The target is the phosphocarrier protein HPr from an Actinomycetes bacterium.

Target sequence: MPDSSAALSAMCEVVVGSAAGLHARPAAIVVQTASKLQAAITIQKDDGPVINARSIMSLLTGGIHQGDRIILRAVGESAQDDVKVMADLIAKELDEGTEHH

Starting nanobody, numbered sequentially along the chain: DVQLVESGGGSVQAGGSLRLSCAASGKTVSDLTVGWFRQAPGKEREGVAAGEGSGRIYYYADSVKGRFTVSLDNAENTVYLQMNSLKPEDTALYYCAAGLEGPRRPLDPSDYDYWGQGTQVTVSS

A model of the two together, with the target as the first chain:
Amino acid sequence: MPDSSAALSAMCEVVVGSAAGLHARPAAIVVQTASKLQAAITIQKDDGPVINARSIMSLLTGGIHQGDRIILRAVGESAQDDVKVMADLIAKELDEGTEHH
Amino acid sequence: DVQLVESGGGSVQAGGSLRLSCAASGKTVSDLTVGWFRQAPGKEREGVAAGEGSGRIYYYADSVKGRFTVSLDNAENTVYLQMNSLKPEDTALYYCAAGLEGPRRPLDPSDYDYWGQGTQVTVSS
């Protein structure tokens, strides 16, 4: 274990911004982003199960809706940077509806 | 120019609670990220908690998660740090700091440009 393991972790609370919650297109965007980040990120609502942000199935079954306050935890050398990237993403409205043409 | 004034420090027994205030002027707190930092004698200044002006994102050090809560009051242009279940290890000079474009690392003091003068928190056994 590195001696600076506290510096290799970060945590924040974020209020989910997307109207669809973390389902459908917002969920896909979250997973896609998490897969590109160096840190391993987990999501937890209340005392519920810890969700791997890189797992679409875990995320979709998490029951996370708009306005939910969730906890993000990141582990890795980029943890503080990555948790902020993910928190910013989750706080936004990610689904602009079905107006793709 | 942003000015920050901390208040609410004091002495409490372990297990007690305190609420720190960070009154901002020069800009609205809704346009800032406000971080709380602390420095004990002989130690480096460390990040404790931070809140983004949107009210949607809050950051906490592992050592204070579940005990400390950041909140914002836009009407008073003030950010609060509610400290519960205080421990002697929480004894420190507490500072608030502000970042205009959102610090990249919200618990890293080097990412903040504006600083208050600090308020002392002392927790006795």

No experiment underlies what follows; all structures and binding outcomes are computed predictions.

## Candidate 1

Against the starting sequence, the Glu52Arg, Ile57Leu and Arg105Lys variant is predicted to lose heavily on affinity. In the parent's CDR2, Glu52 forms a salt bridge with target Lys84, and Ile57 sits against target Val14, Ala87, Asp88 and Ala91. In CDR3, Arg105 rests on target Gln80 and Asp81. The variant cannot be placed reliably, so charge reversal and altered packing are only possible causes.

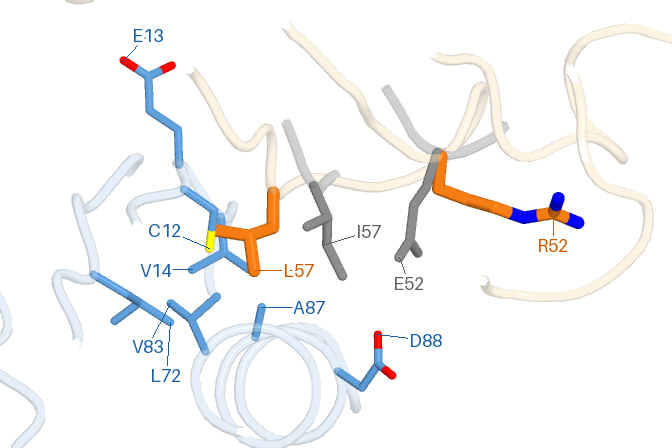
Ile57Leu and Glu52Arg on the parent's pose near target Val14, Ala87 and Asp88, with old side chains gray, new ones orange and target residues blue. Throughout, dashed lines are the polar contacts of just the one model drawn; a bond that most other predictions lack is treated as absent in the text.

## Candidate 2

If Tyr58Ile, Leu107Tyr and Asp111Glu are introduced, predicted binding weakens greatly. The backbone of CDR2 Tyr58 hydrogen-bonds to that of target Glu13, whereas in CDR3 Leu107 only grazes target Gln80 and Asp111 has no lasting contact. Position 58 is thus the natural suspect, but no dependable complex emerges to support this.

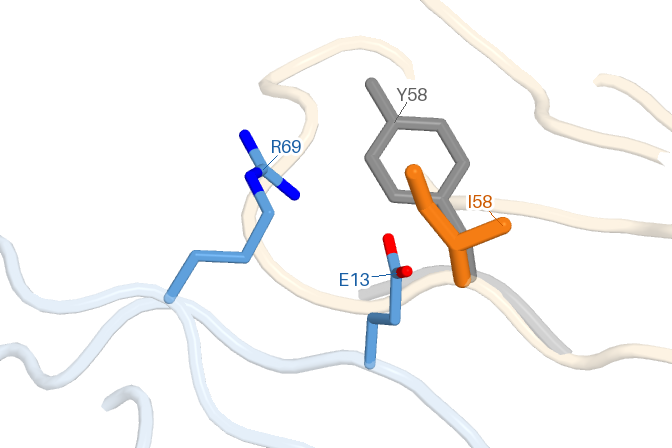
Tyr58Ile beside target Glu13 and Arg69.

## Candidate 3

With Ile57Asn and Tyr58Ser, binding drops sharply, per the model. The binding mode becomes uncertain. Both substitutions put small polar side chains where CDR2 pairs with a target strand, and asparagine is probably a poor match for the largely nonpolar patch around target Val14, Ala87 and Ala91.

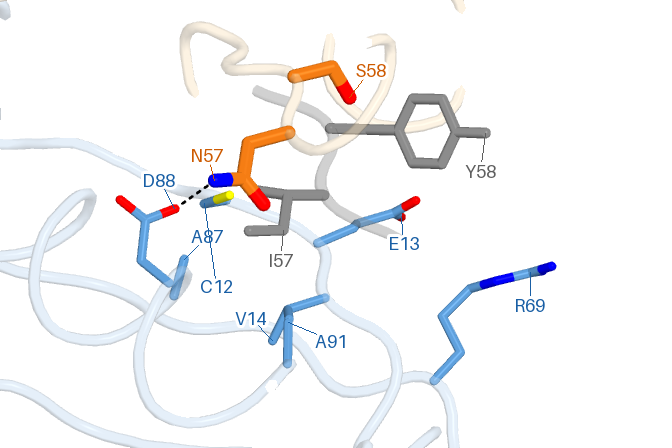
Ile57Asn and Tyr58Ser with target Glu13, Val14, Ala87 and Ala91.

## Candidate 4

The Tyr58Phe and Tyr59Asp variant falls far behind the parent sequence in predicted affinity. Its orientation is unresolved. The first substitution merely removes a hydroxyl, while the second replaces a CDR2 ring lying against target Cys12 and Lys84 with a short carboxylate. Lost packing and the cost of burying a charge may outweigh any attraction to the lysine.

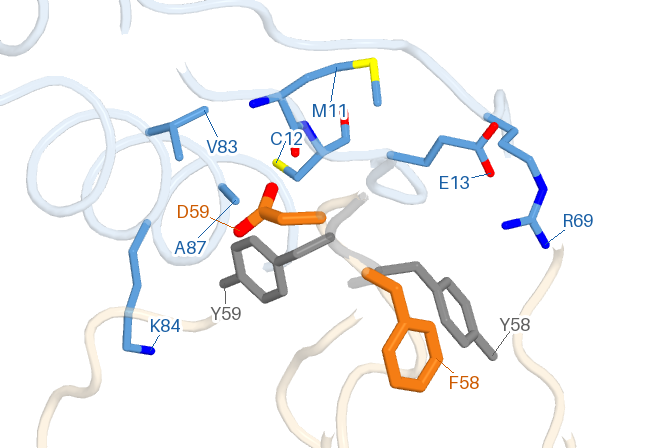
Tyr59Asp and Tyr58Phe on the parent's pose near target Cys12, Glu13 and Lys84.

## Candidate 5

Introducing Ile57Phe and Leu107Gly is expected to weaken binding greatly. No convincing complex is obtained. Binder Ile57 fits between the target's strand and helix, where a phenyl ring may be too bulky, although glycine at the peripheral position 107 could also loosen CDR3.

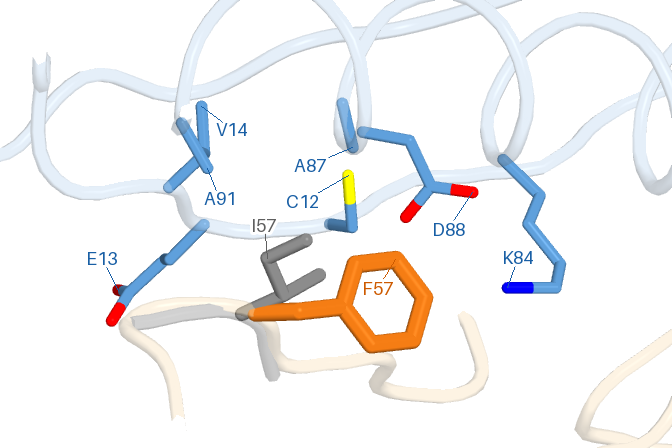
Ile57Phe on the parent's pose near target Val14, Ala87, Asp88 and Ala91.

## Candidate 6

Under Ile57Met and Gly102Asn, modelled binding drops steeply. The model again fails to settle on an arrangement. Methionine keeps binder position 57 nonpolar but is longer and more flexible than isoleucine, and asparagine adds bulk where CDR3 Gly102 just reaches target Lys84. Either could disturb the fit.

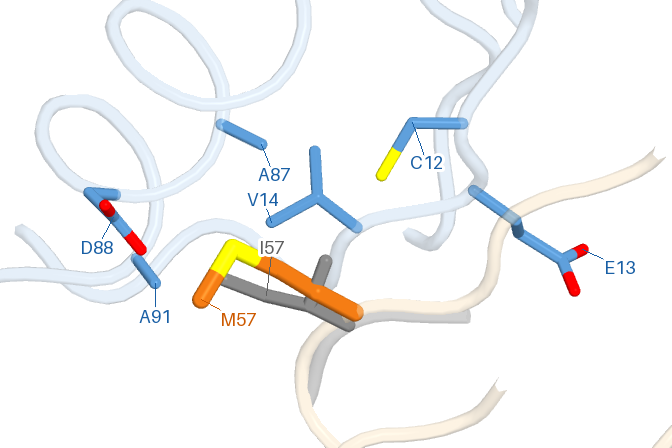
Ile57Met among target Val14, Ala87, Asp88 and Ala91.

## Candidate 7

Against the parent sequence, the Ile57Leu and Tyr59Leu variant loses by a wide margin on predicted affinity. Its contacts cannot be assigned. Hydrophobicity is preserved, but the binder gives up the β-branch at 57 and the ring against target Cys12 and Lys84, which suggests that shape matters in this segment.

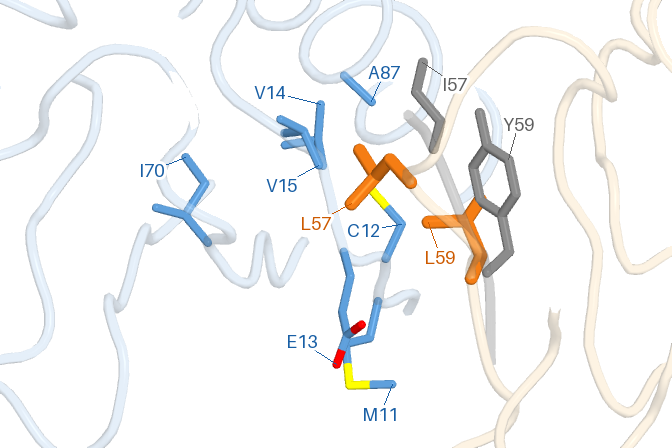
Ile57Leu and Tyr59Leu on the parent's pose near target Cys12, Val14 and Ala87.

## Candidate 8

If Arg56Asn and Tyr59Trp are introduced, binding is predicted to weaken. The loss is milder than before, though the pose remains doubtful. CDR2 Arg56 pairs its backbone with target Val15 and lies against Val15 and Ala91. Asparagine offers less packing surface, while tryptophan keeps an aromatic ring at 59 but may crowd the site.

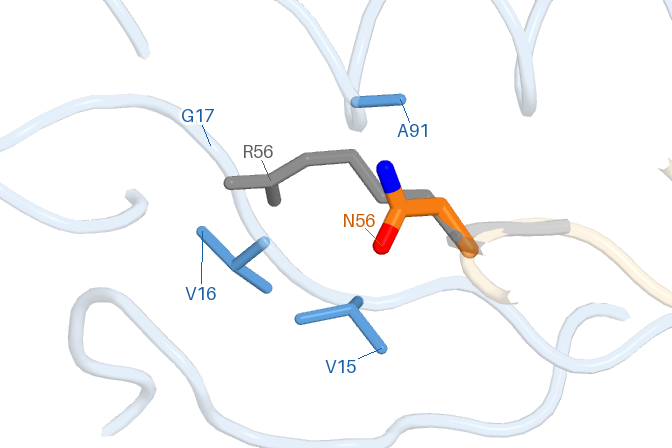
Arg56Asn near target Val15 and Ala91.

## Candidate 9

With Val34Ile, Glu52Tyr, Tyr58Leu and Leu100Thr, binding rises greatly, per the model. This candidate becomes the parent sequence.

Binder Glu52 bridged to target Lys84 but also lay near the like-charged Asp88. Tyr52 gives up the bridge, removes the repulsion and hydrogen-bonds to Asp88. Leu58 keeps the backbone bond to target Glu13 and adds packing against it. Elsewhere, the Gly55 backbone bonds to target Arg69, and Tyr59 gains packing and a hydrogen bond at target Gln80, while Ile57 loses contact with target Val14. Positions 34 (CDR1) and 100 (CDR3) make no persistent contact before or after, so the CDR2 pair is the likelier source of the gain, though neither is tested alone.

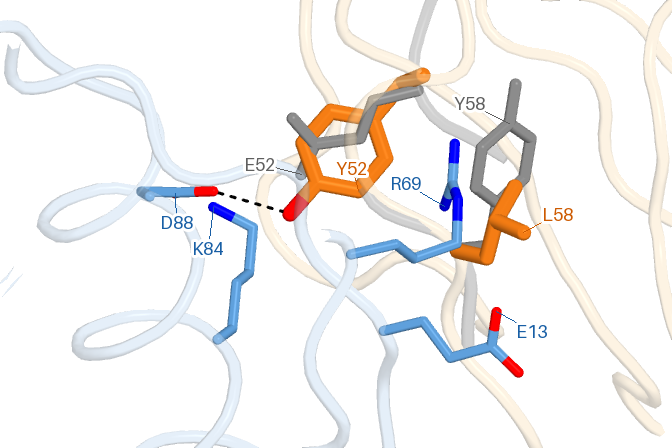
Tyr58Leu and Glu52Tyr with target Glu13, Arg69, Lys84 and Asp88.

## Candidate 10

The Gly55Glu, Arg56Tyr and Arg105Asn variant loses heavily to the new parent in predicted affinity. No trustworthy structure results. Binder Arg105 now forms a salt bridge with target Asp81, which neutral asparagine cannot reproduce. Replacing Gly55 may also restrict the backbone that bonds to target Arg69, and Tyr56 changes the surface presented to target Val15.

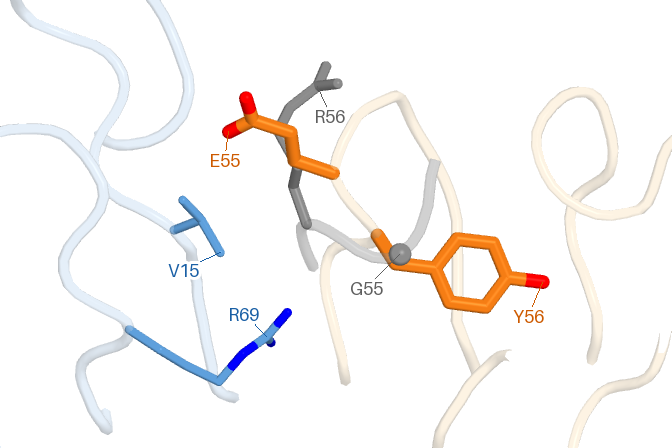
Arg56Tyr and Gly55Glu on the parent's pose beside target Val15 and Arg69.

## Candidate 11

Should Tyr52Ala, Leu58Ile, Arg104Phe and Pro106Leu be introduced, binding is expected to weaken greatly. The variant finds no well-defined position. Alanine cannot supply the hydrogen bond to target Asp88, and isoleucine reshapes the side chain against target Glu13. The CDR3 substitutions alter two residues next to target Lys84, so the loss may have several sources.

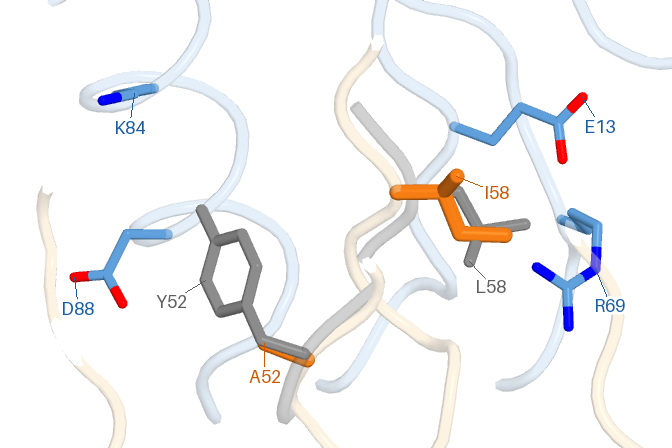
Leu58Ile and Tyr52Ala near target Glu13, Arg69, Lys84 and Asp88.

## Candidate 12

With Gly53Asn, Ser54Asn and Gly102Ser, modelled binding rises. All three are carried forward.

None of these positions holds a stable contact in the parent. Ser102 now hydrogen-bonds to target Lys84, while in CDR2 Asn53 brushes target Ala91 and Asn54 remains free. Binder Ile57 regains target Val14 and Leu58 settles against target Arg69, although Tyr59 lets go of target Gln80 and Val83. A small hydroxyl accepting a bond from the lysine is a plausible contributor, but its effect is not isolated.

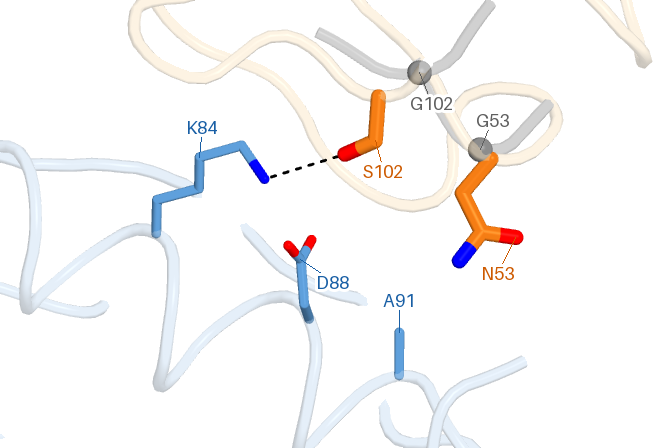
Gly102Ser and Gly53Asn with target Lys84, Asp88 and Ala91.

## Candidate 13

Against the updated parent, the Tyr52Arg and Arg104Pro variant is predicted to lose badly on affinity. Arg52 replaces the tyrosine's packing and hydrogen bond at target Asp88 with a salt bridge, but brings a positive charge close to target Lys84. This mirrors the conflict seen with Glu52: either charge probably meets repulsion from one of the pair. Pro104, like the arginine, scarcely reaches Lys84, yet it may distort CDR3. Binder Arg105 loses a hydrogen bond to target Gln80, and Leu58 leaves target Arg69.

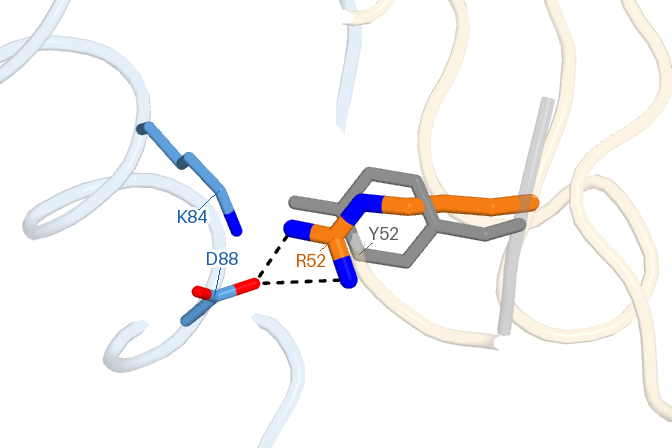
Tyr52Arg beside target Lys84 and Asp88.

## Candidate 14

If Arg56Ser, Leu58Asn, Tyr59Ile and Ser102Trp are introduced, predicted binding weakens greatly. The complex is too uncertain to read. The CDR2 substitutions shrink or reshape the side chains covering target Val15, Arg69 and Cys12, respectively, and tryptophan puts a large ring where serine bonded to target Lys84. Any of these could contribute.

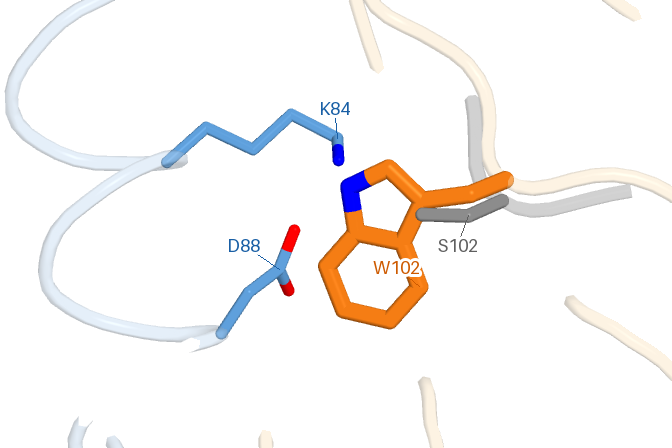
Ser102Trp on the parent's pose near target Lys84 and Asp88.

## Candidate 15

With Asp31Thr, Tyr52Gly, Arg56Leu and Leu58Thr, binding drops sharply, per the model. Leu56 retains both backbone pairing and packing with target Val15, and CDR1 position 31 stays out of contact. Gly52, however, no longer engages target Asp88, and Thr58 keeps its backbone bond to target Glu13 without reaching Arg69. The backbones of binder Gly55 and Pro103 lose their bonds to target Arg69 and Lys84, while framework Tyr60 gains contact with target Met11. Strand pairing alone appears insufficient.

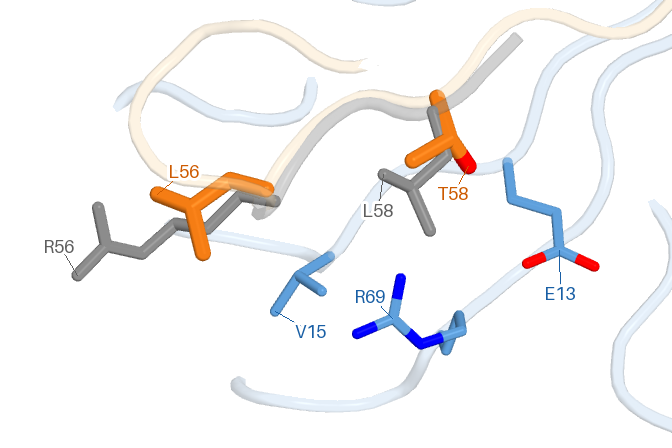
Arg56Leu and Leu58Thr with target Glu13, Val15 and Arg69.

## Candidate 16

The Tyr52Glu, Asn54Ser, Leu58Ile and Pro106Val variant loses to the parent sequence on predicted affinity. Glu52 restores both the salt bridge to target Lys84 and the unfavorable approach to Asp88. Ile58 preserves the backbone bond to target Glu13 but loses the packing on Arg69. Ser54 stays out of contact, Val106 only skims Lys84, and Pro103 loses its bond to that lysine. New contacts from binder Tyr59 to Lys84 and framework Asp62 to target Ser9 apparently do not compensate.

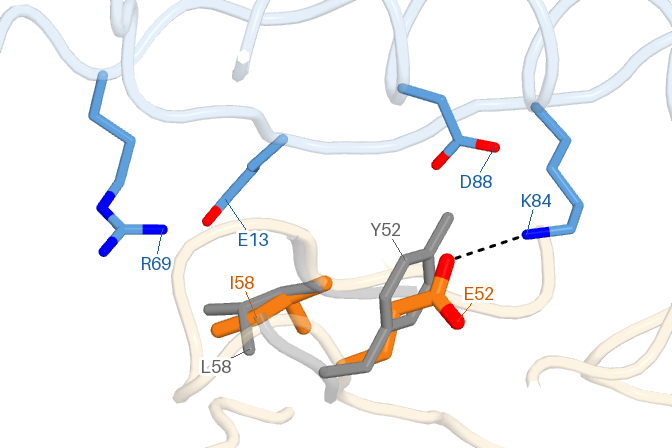
Leu58Ile and Tyr52Glu with target Glu13, Arg69, Lys84 and Asp88.

## Candidate 17

Introducing Arg56Thr, Tyr59Gly and Ser102Asn is expected to weaken binding greatly. No credible pose is found. Glycine removes the ring against target Cys12 and probably loosens the CDR2 strand, while threonine shortens the side chain over target Val15. Asparagine can form hydrogen bonds, but may not match serine's geometry at target Lys84.

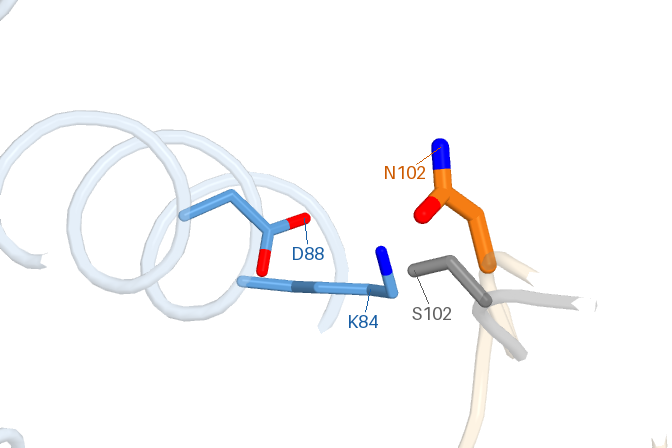
Ser102Asn on the parent's pose near target Lys84 and Asp88.

## Candidate 18

With Leu107Phe and Asp111Glu, modelled binding rises. Both are retained. Neither CDR3 position makes a sustained target contact before or after, and the bonds from binder Pro103 to target Lys84 and from Arg105 to target Gln80 disappear. The contacts therefore do not explain the gain; an effect on loop conformation is conceivable. Asp111Glu also occurs in the much weaker prediction for candidate 2, so it is no guarantee of improvement.

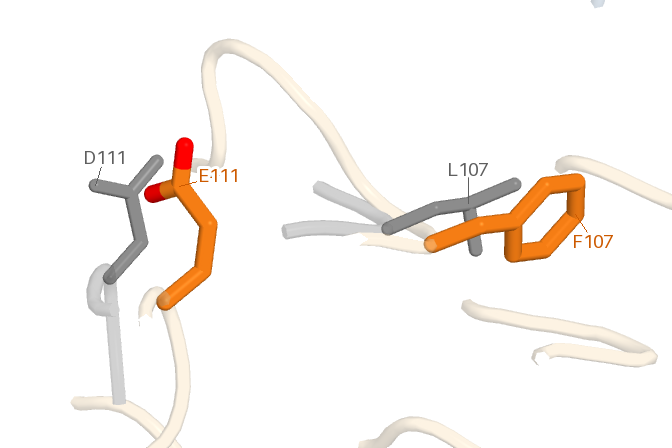
Leu107Phe and Asp111Glu, with no target residue close enough to be drawn.

## The resulting design

Candidate 18 is the best design overall, with a confidently modelled interface and far stronger predicted binding than the start. It carries Val34Ile, Glu52Tyr, Gly53Asn, Ser54Asn, Tyr58Leu, Leu100Thr, Gly102Ser, Leu107Phe and Asp111Glu.

Final sequence: DVQLVESGGGSVQAGGSLRLSCAASGKTVSDLTIGWFRQAPGKEREGVAAGYNNGRILYYADSVKGRFTVSLDNAENTVYLQMNSLKPEDTALYYCAAGTESPRRPFDPSEYDYWGQGTQVTVSS

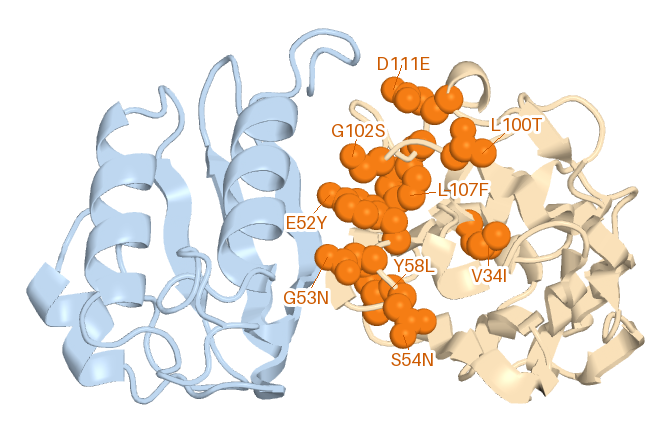
The final complex, with the target pale blue, the binder pale orange and side chains that differ from the start as orange spheres.

## What the target asks of a binder

The predictions favor a CDR2 that pairs with the target strand, through backbone bonds from position 56 to Val15 and from 58 to Glu13, with Gly55 bonding to Arg69. This segment appears to need closely fitting side chains: a long one at 56 over target Val15, isoleucine at 57 between target Val14 and the helix, leucine at 58 against target Arg69, and tyrosine at 59 on target Cys12. Framework Tyr60 and Lys65 extend the contact to target Glu13 and Met11.

Along the helix, the predictions favor neutral hydrogen-bonding residues at the oppositely charged pair, with binder Tyr52 on Asp88 and Ser102 on Lys84. Positive charge suits target Asp81, which forms salt bridges with binder Arg104 and Arg105.

They disfavor a charged or very small residue at binder position 52, small polar or β-branched residues at 58, and larger replacements for Ser102. Every candidate that replaces Ile57 or Tyr59 also fares worse. Because substitutions always come in groups, these preferences remain inferences rather than isolated effects.